The target is a DUF2116 family Zn-ribbon domain-containing protein from Pedobacter frigoris.

Target sequence: MEKLKACFFCSRSIKGRSDKRFCNDLCRSSYNYGIRRRTSMLLISHINCTLTRNRRILDKLITAGHAQVSKEVLLSDGFDFEHYTSVVSESFNTYCFCYDLGYQIIGEEQILLIKKEELSGLNS

Starting binder: QSAEEMIEFAEKYSGAPHAGEMYKMAKRAGLSDEQIDEILRAFRRKDLKRVKELLRKYVAENQ

Folding the sequences together gives this model.
Amino acid sequence: MEKLKACFFCSRSIKGRSDKRFCNDLCRSSYNYGIRRRTSMLLISHINCTLTRNRRILDKLITAGHAQVSKEVLLSDGFDFEHYTSVVSESFNTYCFCYDLGYQIIGEEQILLIKKEELSGLNS
Amino acid sequence: QSAEEMIEFAEKYSGAPHAGEMYKMAKRAGLSDEQIDEILRAFRRKDLKRVKELLRKYVAENQ
Repeated sequence: MEKLKACFFCSRSIKGRSDKRFCNDLCRSSYNYGIRRRTSMLLISHINCTLTRNRRILDKLITAGHAQVSKEVLLSDGFDFEHYTSVVSESFNTYCFCYDLGYQIIGEEQILLIKKEELSGLNS
Repeated sequence: QSAEEMIEFAEKYSGAPHAGEMYKMAKRAGLSDEQIDEILRAFRRKDLKRVKELLRKYVAENQ
């Protein structure tokens, strides 16, 4: 008894060899396109979620009035130092930003909190 | 690191972009992280009267 199998893209019954997965080339290419697009969208969504969480953590600390915090405080809140939207280097100072809020690492364990608008006032 | 040097820096460079250097100067002067945080809040808002007051107070306490 031959097993009935469904096209991976359109779900219609297909006949043929046991290794046949698609009705035709159009179904195959549409399926492969959908997989690439979904994989890309999942990655982008994950990065956006991480960046949004990072900004929320910075916003909370800045709104509470902190000028600086330890690295452990950021890590305990779930901050991800590998994700930022921009890096600004100025006079041997390097600032990492998650959108409009950012930080500077001072020494090994201290973090200076900063808003990007505060840098725009720097001239000379 | 003397209080006078830090006050001269603050008069010329107060504001958030230079807060990292103020932190380093205050740390070299032996100030605690809590004392530095208080100074940096005033420094970022360009409140020079408060910055001078805090620097003189806290550097004297460490002498």

All structures and binding effects here are computed rather than measured, so they may be mistaken.

## Variant 1

The starting binder, our first baseline, has no reliably modelled position on the target, so its contacts are unknown. Do the binder swaps A19L and Y23I (helix 2) and D33T (helix 3) make it less effective at binding?

Result: Yes, it is predicted to be less effective. The variant has no reliable placement either, so contacts cannot explain the drop.

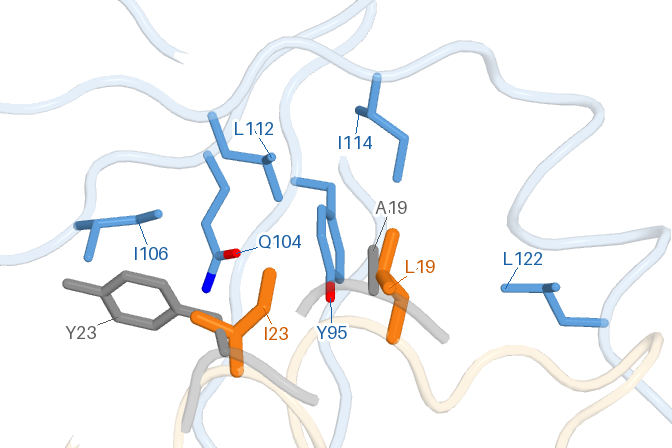
Y23I and A19L near target Y95, I106 and L112, with the old binder overlaid on the new pose (old side chains gray, new ones orange, target residues blue). Dashes in these pictures mark polar contacts in a single prediction; the text counts only contacts that most of the models share.

## Variant 2

How would A19E, together with D37E, L40M and R44K in helix 3, change the interaction? None of the old residues has a known partner.

Result: The swaps are expected to weaken it. The last three preserve charge or hydrophobic character, but the binder's position remains uncertain and no single swap can be blamed.

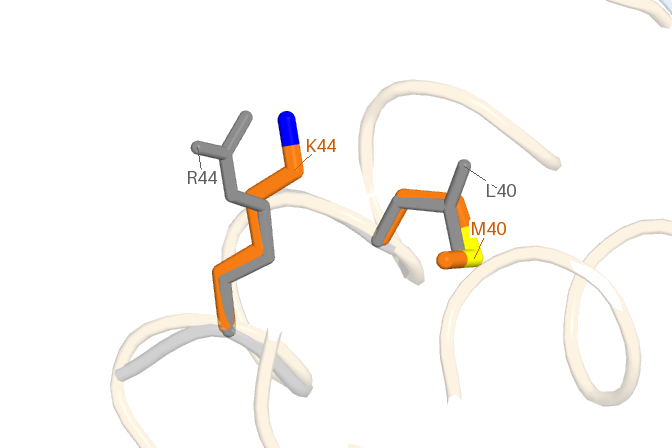
R44K and L40M, with the old binder overlaid on the new pose and no target residue near enough to draw.

## Variant 3

D33E lengthens an acidic side chain with no established contacts. Does it favour or disfavour binding?

Result: It does neither in the prediction. The binder still lacks a dependable placement, and the starting design remains the baseline.

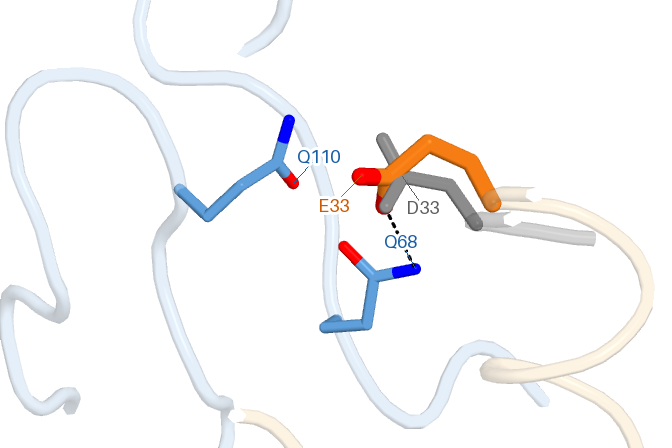
D33E with target Q68 and Q110.

## Variant 4

D33E, D37E and R44M lengthen two acids and remove a positive charge, all in helix 3, where contacts are still unknown. Is the binder less effective with them?

Result: Yes, it is modelled as less effective, again with no clear binding position. Since D33E alone made little difference, suspicion falls on the other swaps or the combination.

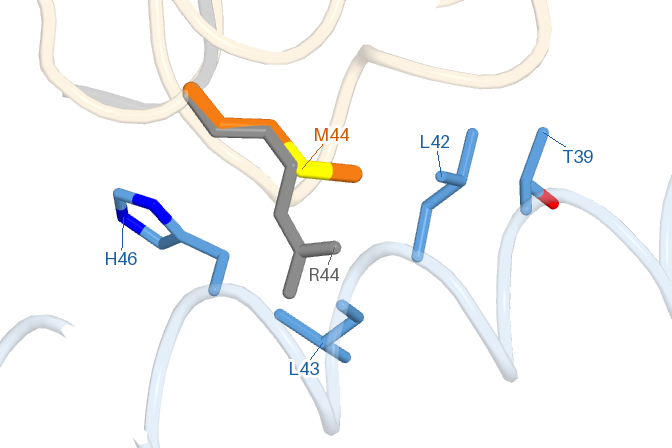
R44M near target T39, L42, L43 and H46, with the old binder overlaid on the new pose.

## Variant 5

What would H18R, in the loop before helix 2, do to the interaction alongside A19E and Y23I? These positions have no known contacts.

Result: The set is predicted to weaken it and is discarded. Neither design docks convincingly, which leaves the cause open.

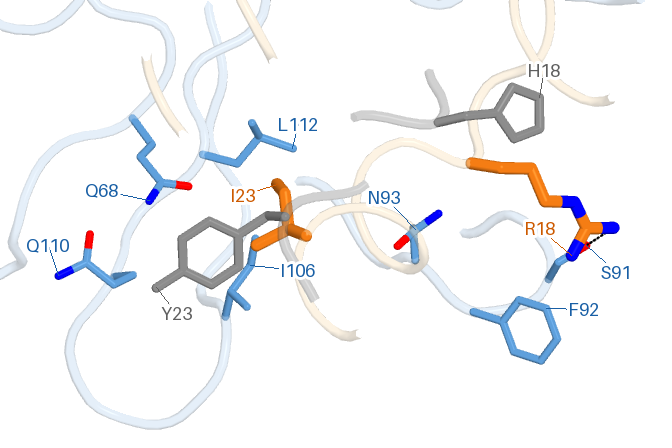
Y23I and H18R with target residues including Q68, N93, I106 and L112.

## Variant 6

R44M now comes alone, replacing an arginine of unknown contacts with an uncharged, flexible side chain. Is that favourable or unfavourable for binding?

Result: It is strongly favourable in the prediction, and this variant becomes the baseline. The binder now takes a well-defined position, with M44 against target L112. Methionine probably suits this hydrophobic strand surface better than a charged arginine does. In hindsight, D37E looks the likelier problem in variant 4.

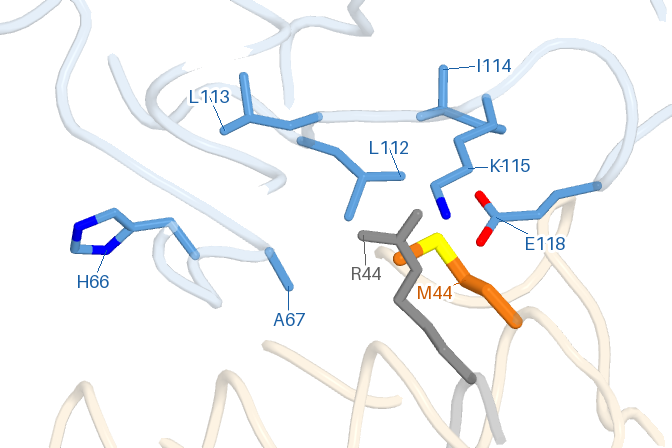
R44M with target residues including A67, L112, I114 and E118.

## Variant 7

Binder Y23 rests on target Q68, I106 and Q110, and M44 on target L112. Binder R41 touches target A67, hydrogen-bonds to the L113 backbone and forms a salt bridge with E118. Do Y23R, R41Q and M44S render the binder less effective?

Result: Yes, far less effective by prediction, and the defined placement disappears. Losing an aromatic ring, a salt bridge and a hydrophobic side chain could each contribute, but their effects cannot be separated.

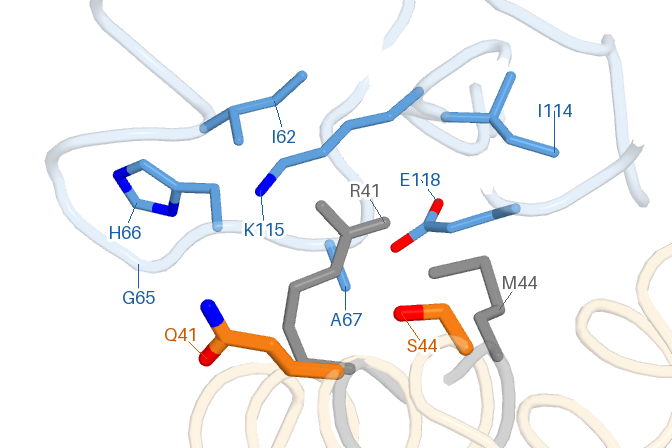
R41Q and M44S, overlaid on the baseline pose, near target H66, A67, I114 and E118.

## Variant 8

Binder A16 lies against target I114 and E118, Y23 against Q68, I106 and Q110, and I36 against Q68. Binder D37 hydrogen-bonds to target H66 and Q68 and to the backbone of A67 and Q68. How would A16G, Y23R, I36A and D37I alter the interaction?

Result: They are expected to weaken it greatly, leaving no reliable pose. Isoleucine cannot make aspartate's side-chain hydrogen bonds, while glycine and alanine offer less packing surface. Any of the four swaps may be responsible.

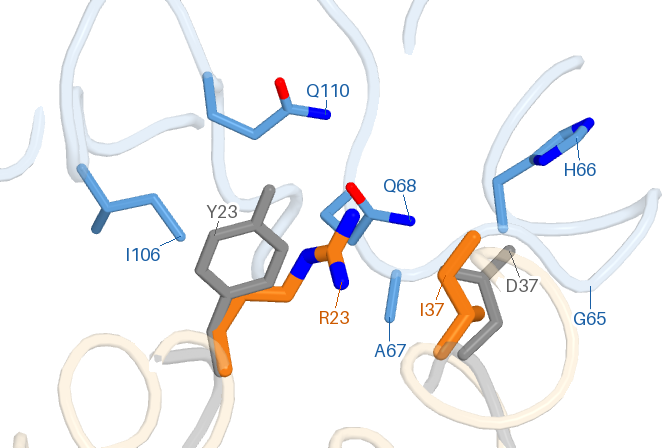
D37I and Y23R, overlaid on the baseline pose, near target H66, A67, Q68 and I106.

## Variant 9

Binder G20 in helix 2 only grazes target I106, and loop residue L31 has no lasting contact. Binder D33 brushes target Q68, while D37 hydrogen-bonds along target H66 to Q68. Do G20E, L31F, D33N and D37N favour or disfavour binding?

Result: They favour it in the model, and all four join the baseline. E20 hydrogen-bonds to target Q104 and packs against I106, and N37 retains the aspartate's hydrogen bonds. F31 and N33 add no contacts, though binder R41 now reaches target H66 and M44 reaches A67. The new reach at position 20 is a plausible contributor, but it is not isolated.

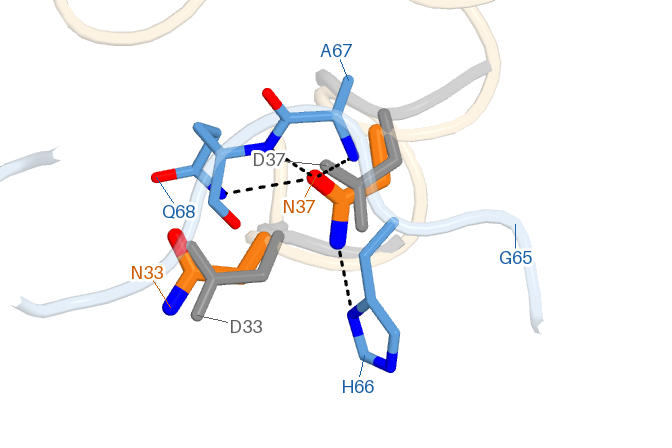
D37N and D33N with target G65, H66, A67 and Q68.

## Variant 10

Binder loop residue H18 makes no consistent contact with the target. Does H18T leave the binder less effective?

Result: Yes, the prediction is much poorer, and the binder loses its clear placement. Contacts do not explain this. Histidine may help shape the loop, which a β-branched threonine could disturb.

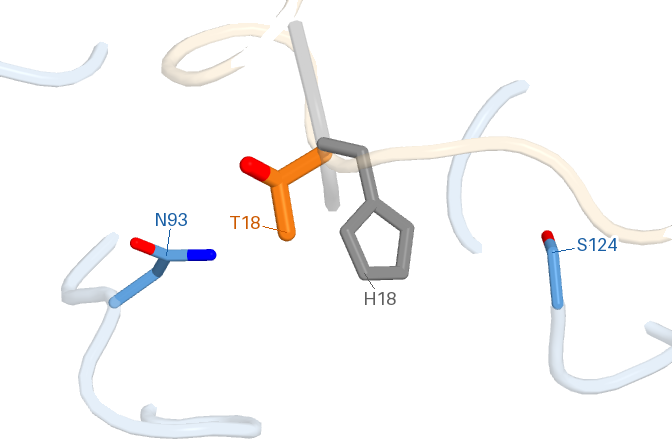
H18T, overlaid on the baseline pose, with target N93 and S124.

## Variant 11

K49E reverses a charge in helix 4, at a residue with no steady partner on the target. How would the interaction respond?

Result: It likely wouldn't change, according to the model, and the swap is not kept. E49 also makes no steady contact. The hydrogen bond from binder E20 to target Q104 and the contact of M44 with target A67 drop out, at no evident cost.

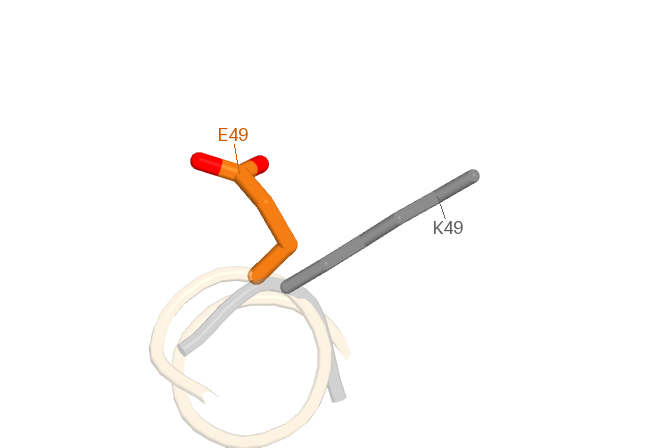
K49E, with no target residue close enough to draw.

## Variant 12

Binder loop residue P17 packs against target L119 and makes a backbone hydrogen bond to N93. Binder K24 (helix 2) and K46 (the loop after helix 3) have no stable contacts. Are P17D, K24R and K46R good or bad for binding?

Result: They favour predicted binding, and all three enter the baseline. D17 keeps the contact with target L119, hydrogen-bonds to the side chain and backbone of S120, and bonds through its own backbone to Y95. Binder A16 gains a backbone-to-backbone hydrogen bond with target E118 and packs on L119. R46 just grazes target S120, and R24 remains free.

Elsewhere, binder M44 moves from target L112 to I114, A19 leaves L112, and N37 loses its hydrogen bond to target H66. The loop's new bonds may outweigh these losses and the nearby like charge of target E90, although P17D is not tested alone.

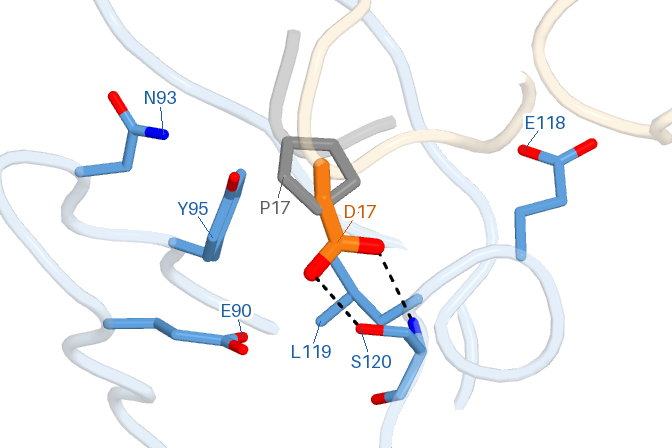
P17D with target E90, N93, Y95, E118, L119 and S120.

## Variant 13

Binder L40, in helix 3, sits against target A67. Does L40M make the binder less effective?

Result: Yes, it is predicted to be far less effective, with no dependable pose. Both residues are hydrophobic, so shape probably matters: branched leucine may fit this spot better than the longer, more flexible methionine.

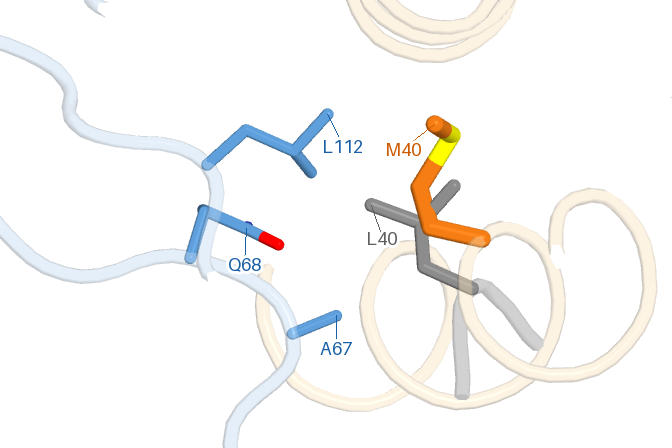
L40M with target A67, Q68 and L112.

## Variant 14

Binder E20 hydrogen-bonds to target Q104 and leans on I106. How would shortening it, with E20D, affect the interaction?

Result: Little change is expected, and the baseline keeps E20. D20 only skims target N93, Q104, I106 and L112. As in variant 11, the hydrogen bond to Q104 appears dispensable.

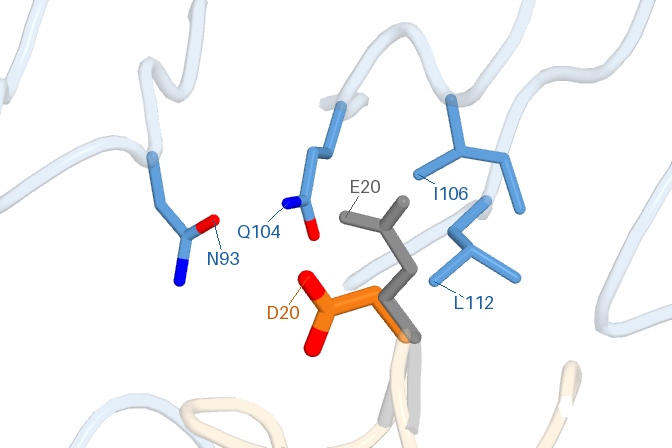
E20D with target N93, Q104, I106 and L112.

## Variant 15

Binder E20 contacts target Q104 and I106, while R24 has no steady partner. Binder N37 packs against target H66 and hydrogen-bonds to the backbone of A67 and Q68. Do E20S, R24K and N37D favour or disfavour binding?

Result: They strongly disfavour it in the model, although the binder stays docked. S20 still touches target I106, and D37 keeps the backbone bonds while adding one to the Q68 side chain. Binder A19 and M44 regain target L112, and Y23 regains Q110.

However, binder A16 loses its backbone bond to target E118, and both A16 and D17 lose target L119. This looser loop may explain the decline, but it cannot be traced to one swap.

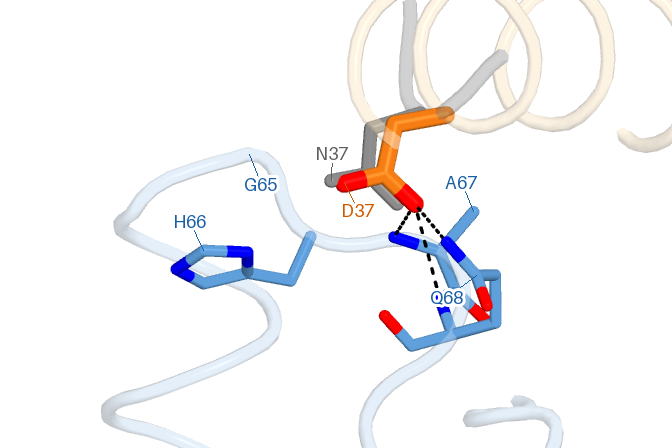
N37D with target G65, H66, A67 and Q68.

## Variant 16

N37Q adds one methylene to the binder amide that rests on target H66 and bonds to the A67 and Q68 backbone. Is the binder less effective for it?

Result: Yes, much less effective in the prediction, and its placement becomes uncertain. The longer side chain probably puts the amide out of register with the target backbone. That fits the poor outcomes of both variants carrying D37E.

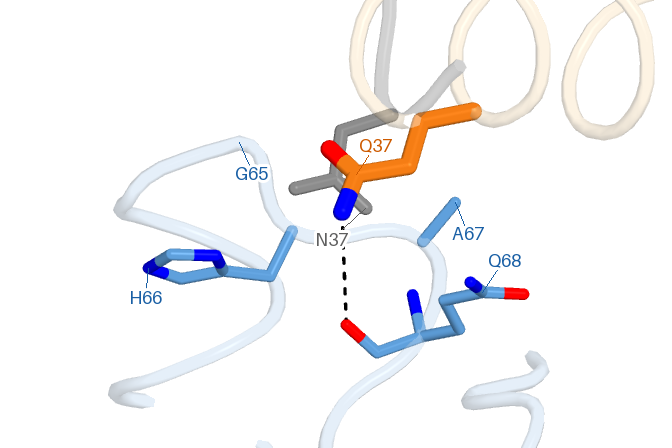
N37Q with target G65, H66, A67 and Q68.

## What the target wants

The best design is variant 12, which carries P17D, G20E, K24R, L31F, D33N, D37N, R44M and K46R. It has a confidently modelled interface and is predicted to bind far better than the start.

Final binder: QSAEEMIEFAEKYSGADHAEEMYRMAKRAGFSNEQINEILRAFMRRDLKRVKELLRKYVAENQ

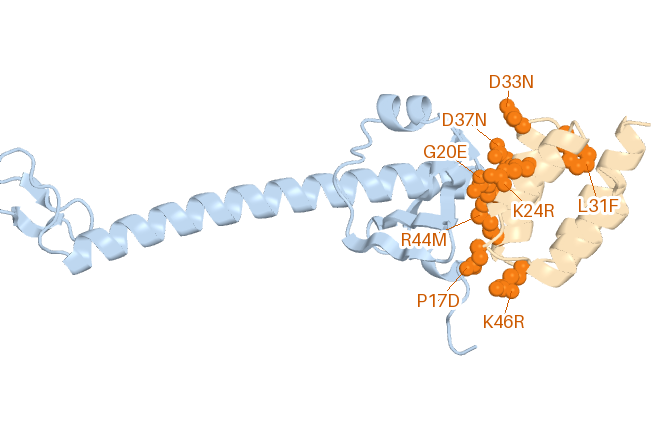
The final complex, with the target pale blue, the binder pale orange and side chains that differ from the start as orange spheres.

The predictions favour an interface centred on binder helix 3. Position 37 suits a short hydrogen-bonding side chain, asparagine or aspartate, facing the backbone of target A67 and Q68. Position 40 prefers leucine against target A67, and position 44 prefers methionine to arginine near target L112 and I114. R41 packs against target I62 and G65 to A67, bonds to the H66 and L113 backbone and pairs with E118, though it is never swapped alone.

In helix 2, the favoured design rests Y23 on target Q68 and I106, and position 20 accepts either acidic residue near target Q104. In the preceding loop, small A16 and hydrogen-bonding D17 hold target E118 to S120.

The predictions argue against a longer side chain at 37, methionine at 40, threonine at 18, and combinations that strip away Y23 along with other interface residues. Even a conservative swap, or one at a residue without steady target contacts, can cost much of the predicted binding.